# Shaping an antibody against an inhibitor I9 domain protein

The target is an inhibitor I9 domain-containing protein from the fungal order Tremellales. Its binding site consists of two helical stretches and their adjoining loops, where hydrophobic side chains lie among charged ones.

Target sequence: MADKKVIMQFKKSASAEDKARIVDSLKAKGAQIHNDDNINSRIMPFISLTLPVDHYEGLKAECVDGSHSVVENLEEDQEMRIQA

Starting antibody Fv: VH: DVQLQESGPSLVKPSQTLSLTCSVTGDSVTSGLWSWIRKFPGNRLEYMGYVFPNGNTVYNPSLKSRISITRDTSKNQYYLDLNSVTTEDTATYYCANYLGSYWGQGTLVTVSA VL: DIVLTQSPATLSVTPGNSVSLSCRASQSVFSFFHWYQQKSHESPRLLIKYAKLLVSGIPSRFSGSGSGTDFTLSINSVETEDFGMYFCQQDLEPPGTFGGGTKLEIK

Predicted starting complex, target first:
Amino acid sequence: MADKKVIMQFKKSASAEDKARIVDSLKAKGAQIHNDDNINSRIMPFISLTLPVDHYEGLKAECVDGSHSVVENLEEDQEMRIQA
Amino acid sequence: DVQLQESGPSLVKPSQTLSLTCSVTGDSVTSGLWSWIRKFPGNRLEYMGYVFPNGNTVYNPSLKSRISITRDTSKNQYYLDLNSVTTEDTATYYCANYLGSYWGQGTLVTVSA
Amino acid sequence: DIVLTQSPATLSVTPGNSVSLSCRASQSVFSFFHWYQQKSHESPRLLIKYAKLLVSGIPSRFSGSGSGTDFTLSINSVETEDFGMYFCQQDLEPPGTFGGGTKLEIK
């Protein structure tokens, strides 16, 4: 199963509780959190993680639609590919 | 193509352990999340649990310590053990990958004295 | 404990007409929500994942909408092969829960 290294940006309005529920759900399904220092940033809340490709595709499609109440955007982490 | 097939007894007595095997072809039991799901009489589905590539598991809390899901990577099989069964465990048991893109055909297990 | 409530329990439709099936969650599941079909004497199959993403090989007359607590499966121009049971599932809290199902039958 291919995994993607991604940056998950949260909506500024998202509660800490909802962000934690999303993160815990993804971990229970195989996601690995690399950095969560900024998860509650008031300027730009985000985390860095590895996500199974099936979950990435579903969540990315949701962000394009703009309907996800907690996740603002998913972007593949391009810097990880260059460093290889 | 990925194929899953359940096998095991169709009749189990109360208080015994229900043991089922899922044989997987076309994919590896180490390359994803592999699940057991059951359908009770009356069309109610219950997601029982799943196993990770590393052997760790996630179980439905309603099954508490009665459930065990294990695997044998050399045979490309994974297993369900459900301890201390009662007649309320009578159901059709399915193996499937995590989201159910692939399902076995299902096997009816009846728990009866 | 997230409960999914499907409505109606039974939906009768003439082939060629369009239908919508409803599923309501007791609390927000965001988009960790999926639709399954089960025909008589068959195993379930996944139709829609993550509320809206059509699974490869599923006819385009199927579509999903909604997020949070209210979800809809739509079938445009029902065909005779579409009759059977439809189940919703949430997996925000793994392994997740299923709704009670909607039976789609010929009118």
């Amino acid at each position: 199963m291919a995994d993607k290294k991604v940056i998950m940006q949260f909506k500024k309005s998202a509660s800490a509780e909802d962000k934690a529920r999303i993160v815990d759900s993804l971990k229970a399904k195989g996601a690995q959190i690399h950095n969560d220092d900024n998860i509650n940033s008031r300027i730009m809340p985000f985390i860095s993680l590895t996500l199974p490709v099936d979950h990435y595709e579903g969540l990315k499609a949701e962000c394009v639609d703009g309907s996800h109440s907690v996740v603002e955007n998913l972007e593949e982490d391009q810097e990880m590919r260059i460093q290889a | 193509d990925v194929q899953l097939q359940e096998s095991g007894p169709s009749l189990v007595k109360p208080s015994q352990t229900l043991s089922l095997t899922c044989s997987v072809t076309g994919d590896s039991v180490t390359s994803g999340l592999w699940s057991w799901i059951r359908k009770f009489p009356g069309n109610r589905l219950e997601y029982m649990g799943y196993v990770f590539p590393n052997g760790n598991t996630v179980y439905n809390p309603s099954l508490k310590s009665r459930i065990s899901i294990t695997r044998d990577t050399s045979k490309n099989q994974y297993y369900l053990d459900l301890n201390s069964v009662t007649t309320e465990d009578t159901a059709t048991y399915y193996c499937a990958n995590y989201l159910g893109s692939y399902w076995g055909q299902g096997t009816l297990v009846t728990v009866s004295a | 404990d997230i409960v999914l409530t499907q409505s109606p329990a039974t939906l009768s439709v003439t082939p060629g007409n369009s239908v919508s099936l409803s599923c309501r969650a007791s609390q927000s599941v965001f988009s960790f929500f999926h639709w399954y079909q089960q025909k008589s004497h068959e195993s379930p199959r996944l139709l829609i994942k993550y509320a809206k993403l059509l699974v490869s090989g599923i006819p385009s007359r199927f579509s999903g909408s909604g997020s949070g607590t209210d979800f809809t499966l739509s079938i445009n121009s029902v065909e005779t092969e579409d009759f059977g049971m439809y189940f919703c599932q949430q997996d925000l809290e793994p392994p997740g829960t299923f709704g009670g199902g909607t039976k789609l039958e010929i009118k």

Numbering is sequential along each chain. Antibody residues are labelled VH or VL, and unlabelled residues belong to the target. All structures and binding effects described here are calculated, and none has been measured. Each mutant is compared with its parent, the best design up to that point, and its swaps carry forward only if it improves on that parent.

## Around Ala28 and Lys29

The first mutant combines VH tyrosine 50 to tryptophan with VH tyrosine 98 to valine, and is a poorer predicted binder. In CDR-H2, tryptophan preserves the hydrogen bond to the Ala28 backbone and also meets Lys29. In CDR-H3, however, the short valine loses tyrosine's contact with Lys29, a loss that may outweigh the gain.

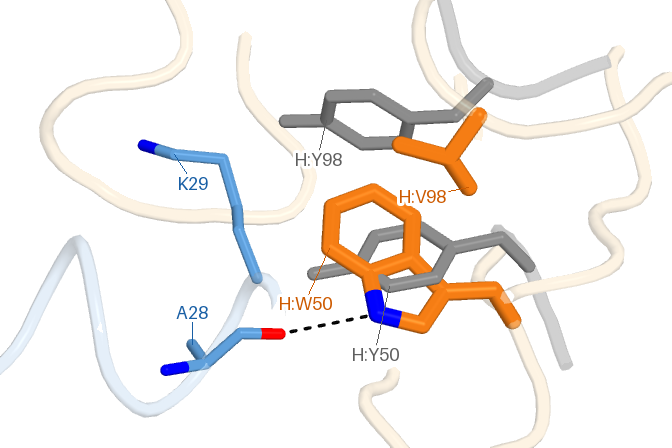
VH tyrosine 50 to tryptophan and VH tyrosine 98 to valine beside Ala28 and Lys29, with old side chains gray, new ones orange and target residues blue. The close-ups each come from a single predicted structure, whose polar contacts are dashed; the discussion ignores those that don't recur across predictions.

Pairing VH tyrosine 50 to glycine with VL leucine 53 to proline is computed to be strongly unfavorable. No reliable binding arrangement emerges. Glycine removes the side chain that bonds to Ala28, while proline, replacing a leucine that only grazes Gly58, may distort CDR-L2.

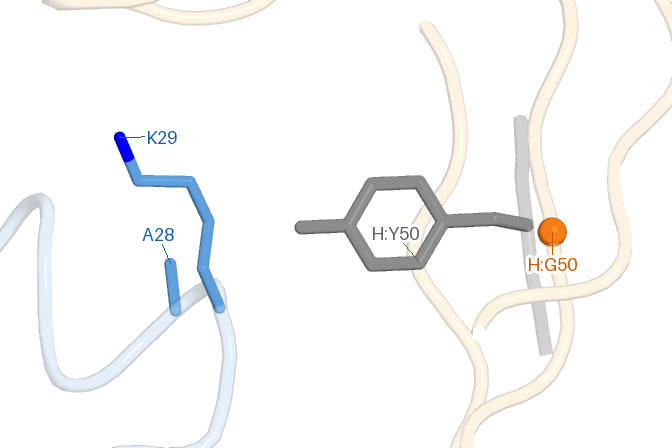
VH tyrosine 50 to glycine, overlaid on the parent's pose near Ala28 and Lys29.

VH phenylalanine 52 to leucine gives a better predicted binder, which becomes the parent. The CDR-H2 ring only skims Lys27, Ala28 and Gly30, whereas leucine rests against Lys29. The smaller, branched side chain probably fits the end of this helix more closely. Elsewhere, the VL Ser28 backbone gains a hydrogen bond to Arg21.

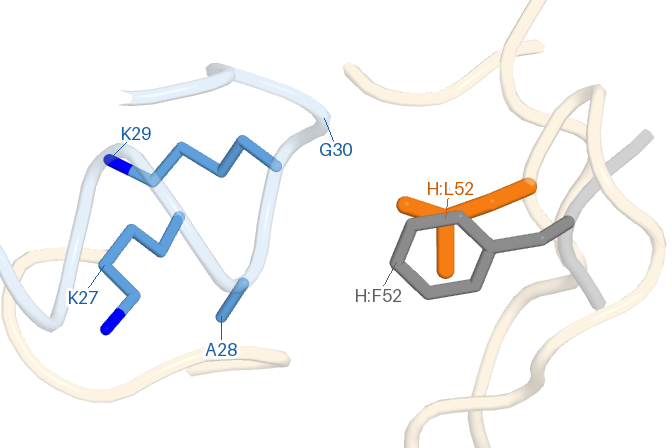
VH phenylalanine 52 to leucine, with Lys27, Ala28, Lys29 and Gly30.

## Arg21 and the face between the helices

VL glutamate 93 to aspartate is computed to be roughly neutral, so the parent stays. Either acid in CDR-L3 forms a salt bridge with Arg21, suggesting that the flexible arginine accommodates both lengths, although its bond to VL Ser28 disappears.

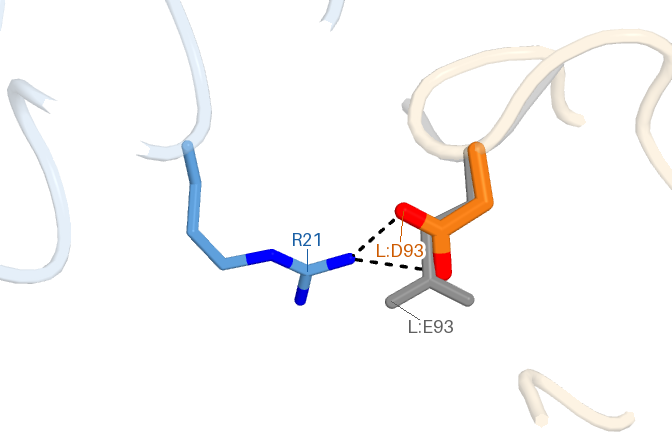
VL glutamate 93 to aspartate beside Arg21.

With VL phenylalanine 32 to lysine, the mutant is a far poorer predicted binder. In the parent, this CDR-L1 ring lies against Ile22, Leu26 and Leu59, a hydrophobic patch spanning both helices. Burying a charge there is probably costly, which would explain why the mutant cannot be placed reliably.

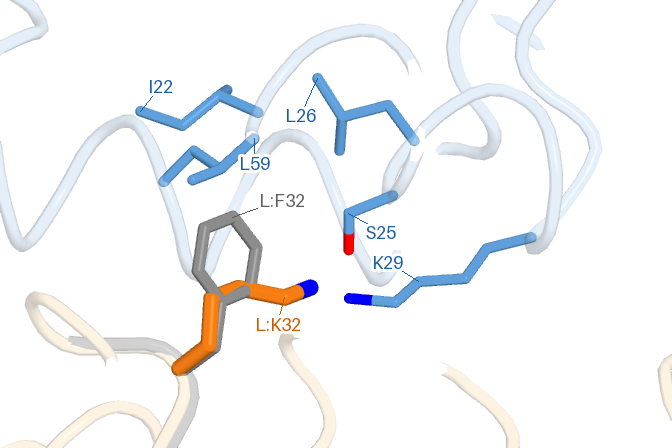
VL phenylalanine 32 to lysine, overlaid on the parent's pose near Ile22, Leu26 and Leu59.

Together, VH leucine 52 to isoleucine, VL tyrosine 50 to glycine and VL aspartate 91 to asparagine are computed to be very unfavorable. The complex is uncertain, so only the parent's contacts offer clues. Glycine deletes the ring that meets His55 and Gly58, neutral asparagine cannot keep the salt bridge to Lys29, and isoleucine reshapes a side chain touching that lysine. Any of these could contribute.

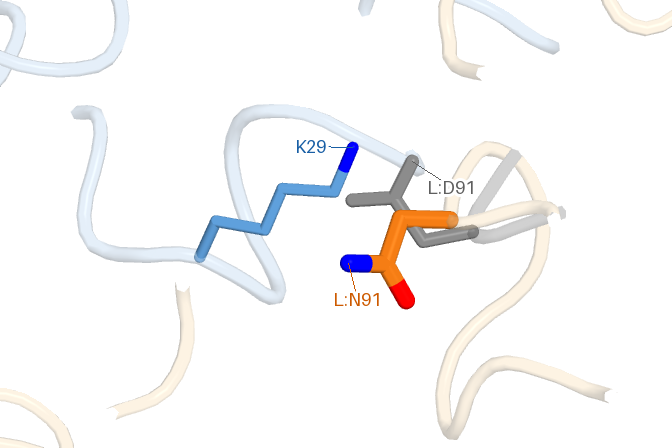
VL aspartate 91 to asparagine, overlaid on the parent's pose beside Lys29.

## CDR-H1 and the Lys29 backbone

A mutant carrying VH leucine 33 to phenylalanine, VH leucine 99 to proline and VL serine 31 to alanine is a poorer predicted binder. Phenylalanine keeps the Lys29 contact and adds Met1 and Gly30, alanine still touches Glu62, and neither residue at VH 99 engages the target steadily. Apart from a lost bond between VL Ser28 and Arg21, the contacts do little to explain the decline.

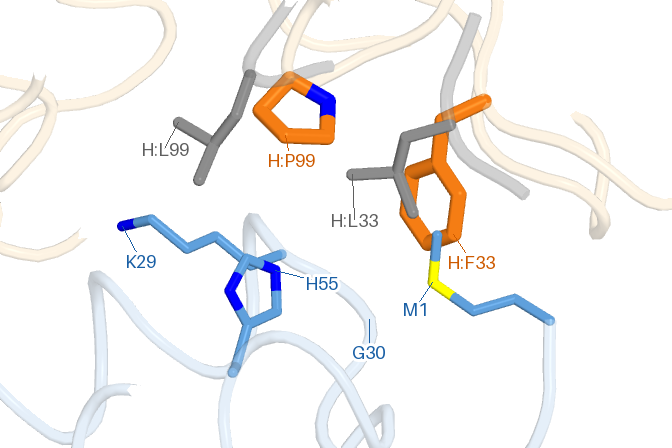
VH leucine 33 to phenylalanine and VH leucine 99 to proline, with Met1, Lys29, Gly30 and His55.

Combining VH leucine 33 to asparagine with VL alanine 51 to valine is computed to be favorable, and both swaps enter the parent. Asparagine trades nonpolar contact with Lys29 for a hydrogen bond to its backbone. Valine, in CDR-L2, makes a steady contact with Glu62 that alanine lacks. VH Leu99 now meets His55 and VL Lys49 pairs with Glu57, though some contacts with Arg21 and Leu59 lapse. Either swap could drive the gain.

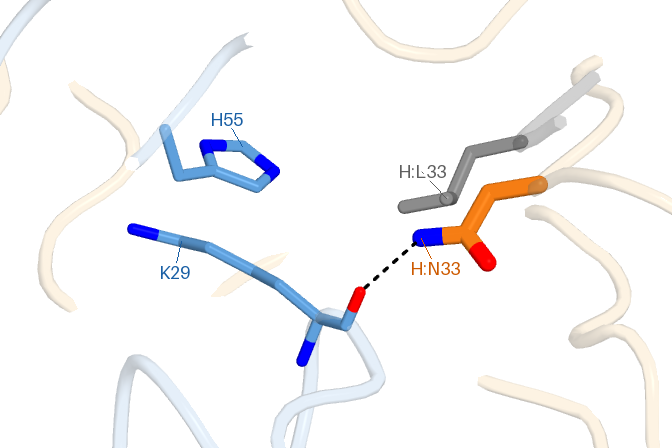
VH leucine 33 to asparagine near Lys29 and His55.

## CDR-L2 and the His55 helix

VL tyrosine 50 to serine yields a poorer predicted binder. Tyrosine hydrogen bonds to His55 and lies across His55, Gly58 and Leu59, while serine retains only Gly58. Neighboring contacts with His55 and Glu62 also vanish. Because Gly58 has no side chain, it plausibly leaves a shallow hollow that a large ring covers well.

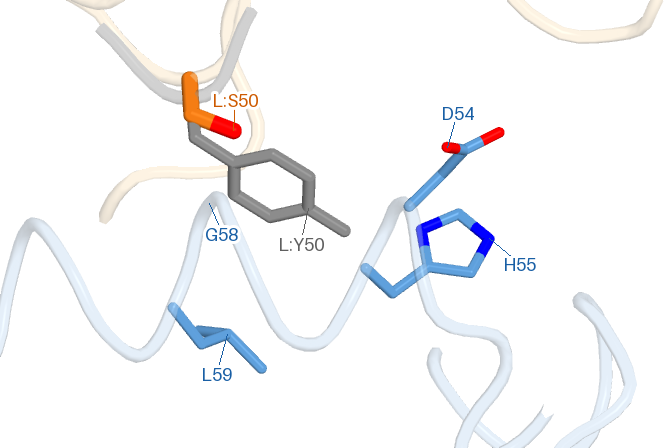
VL tyrosine 50 to serine, with Asp54, His55, Gly58 and Leu59.

The combination of VL glutamine 27 to glutamate, VL tyrosine 50 to histidine and VL lysine 52 to arginine is computed to be unfavorable. Glutamate turns a hydrogen bond with Arg21 into a salt bridge. Arginine keeps the bridges to Glu62 and Asp65 but drops the bond to Ser67. Histidine, like serine, touches only Gly58, making the missing tyrosine a likely contributor.

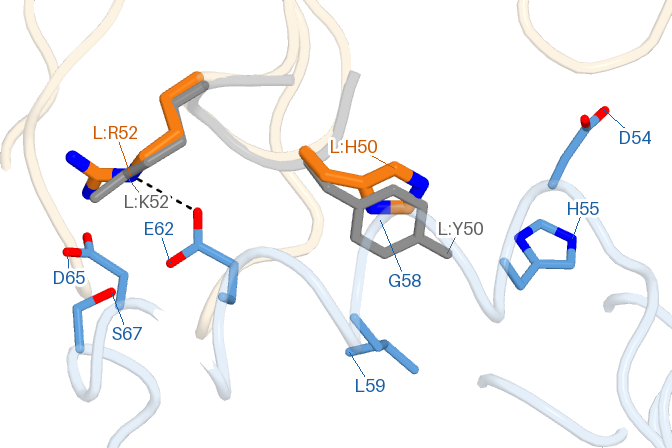
VL tyrosine 50 to histidine and VL lysine 52 to arginine, with His55, Gly58, Glu62, Asp65 and Ser67.

## CDR-L3 and the interface rim

Swapping VH tyrosine 50 to arginine and VL aspartate 91 to tyrosine produces a much poorer predicted binder. Its position on the target is unresolved. The parent's tyrosine bonds to Ala28 and its aspartate pairs with Lys29, so removing the acid while adding a positive charge nearby probably makes this region inhospitable to the lysine.

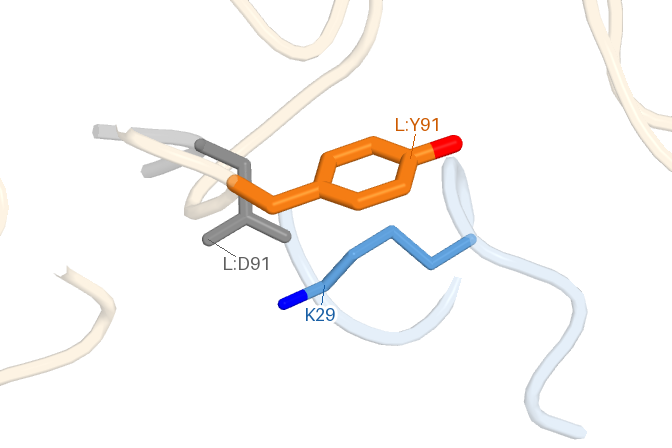
VL aspartate 91 to tyrosine, overlaid on the parent's pose beside Lys29.

VH glycine 32 to aspartate, VL serine 28 to leucine and VL glutamate 93 to aspartate make a better predicted binder, the new parent. VH Asp32 gives CDR-H1 a contact with Met1 that glycine lacks. VL Leu28 has no stable partner where serine brushes Arg21, but nearby VL Phe30 gains a backbone hydrogen bond with His68. VL Asp93 keeps the Arg21 salt bridge. Since that swap alone is neutral in an earlier parent, the others may matter more.

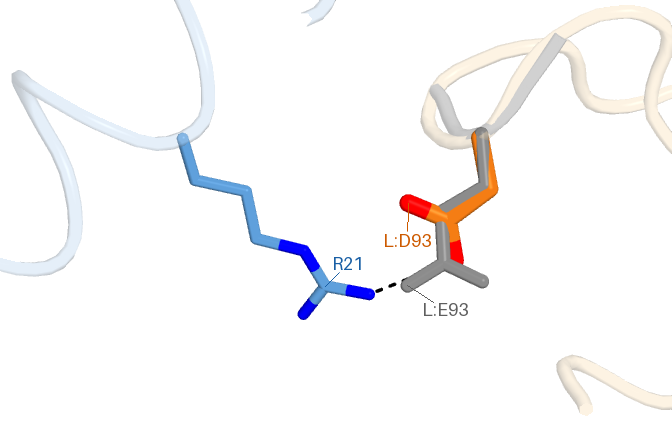
VL glutamate 93 to aspartate next to Arg21.

## CDR-L1 and the hydrophobic patch

Joining VH leucine 99 to methionine with VL phenylalanine 30 to serine and VL phenylalanine 32 to isoleucine is computed to be highly unfavorable. Methionine keeps His55 and adds Asp54. Serine, however, gives up Asp18 and Val70, and isoleucine leaves Ile22 and Leu26, only grazing Ser25 and Lys29. The lost aromatic packing is the likeliest cause.

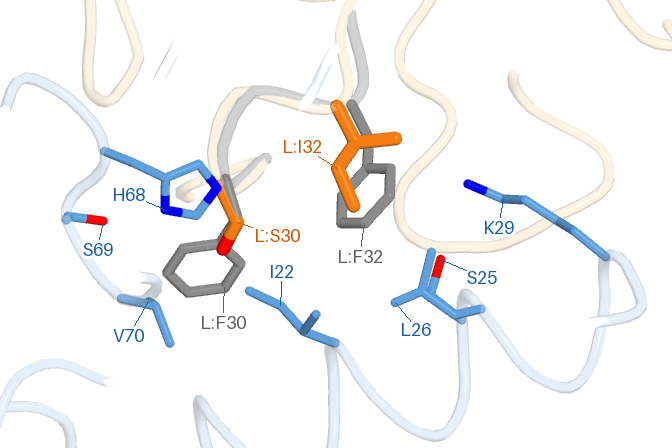
VL phenylalanine 30 to serine and VL phenylalanine 32 to isoleucine, with Ile22, Leu26, His68 and Val70.

The mutant with VH leucine 52 to glutamine, VL glutamine 27 to aspartate and VL phenylalanine 32 to lysine is a far poorer predicted binder. It yields no dependable complex. The first two swaps alter a glancing contact around Lys29 and a hydrogen bond to Arg21. Lysine at the hydrophobic patch, already damaging alone, may suffice to explain the result.

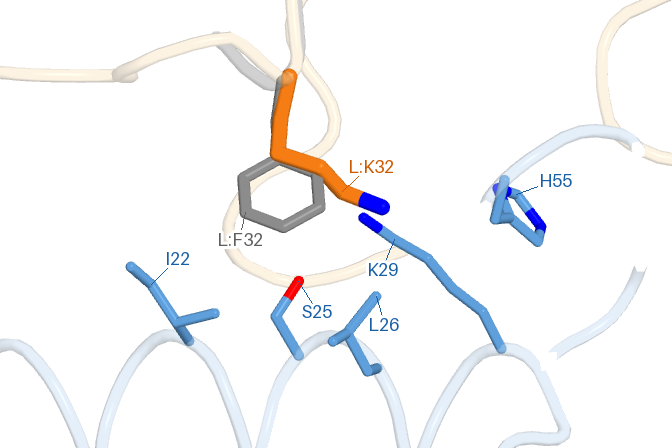
VL phenylalanine 32 to lysine, overlaid on the parent's pose near Ile22, Leu26 and Lys29.

VL phenylalanine 32 to tyrosine is computed to be strongly unfavorable. The ring still meets Ile22 and Leu26 but exchanges Lys29 for Leu59. Meanwhile, VH Asp32 loses Met1, VH Leu99 loses His55, and VL Phe30 loses its bond with His68. The added hydroxyl may be hard to accommodate in this nonpolar space, shifting the wider interface.

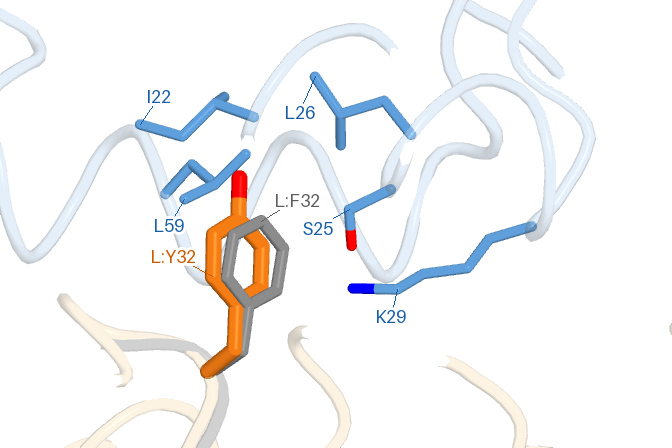
VL phenylalanine 32 to tyrosine, with Ile22, Leu26, Lys29 and Leu59.

## The whole interface

The best design overall carries VH Asp32, VH Asn33, VH Leu52, VL Leu28, VL Val51 and VL Asp93, and is a far better predicted binder than the starting antibody.

Final sequence: VH: DVQLQESGPSLVKPSQTLSLTCSVTGDSVTSDNWSWIRKFPGNRLEYMGYVLPNGNTVYNPSLKSRISITRDTSKNQYYLDLNSVTTEDTATYYCANYLGSYWGQGTLVTVSA VL: DIVLTQSPATLSVTPGNSVSLSCRASQLVFSFFHWYQQKSHESPRLLIKYVKLLVSGIPSRFSGSGSGTDFTLSINSVETEDFGMYFCQQDLDPPGTFGGGTKLEIK

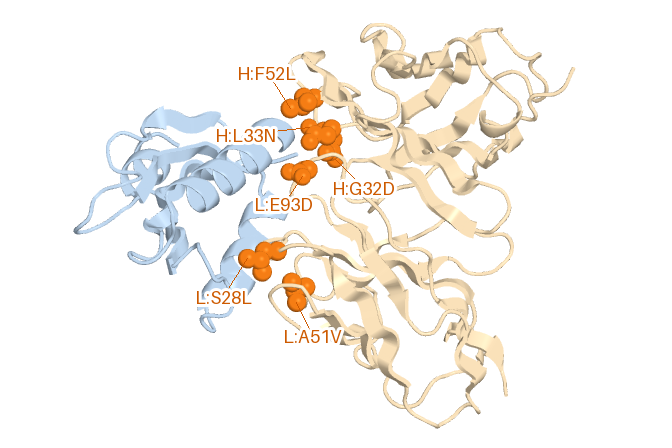
The final complex, with the target pale blue, the antibody pale orange and side chains that differ from the start as orange spheres.

The predictions favor an aromatic center: phenylalanine at VL 32 against Ile22 and Leu26, and tyrosine at VL 50 across His55, Gly58 and Leu59. Single swaps support both, as well as leucine over phenylalanine at VH 52 and either acid at VL 93 facing Arg21.

Combined swaps suggest, less certainly, keeping VL Phe30 against Ile22 and Val70, and surrounding Lys29 with an acid at VL 91, a ring at VH 98 and a hydrogen bonding partner at VH 33. They also support VH Tyr50 at the Ala28 backbone and VL Val51 beside Glu62.

The predictions disfavor a charge or even a hydroxyl at VL 32, smaller replacements for the contacting rings, and combinations that deprive Lys29 of its acidic partner.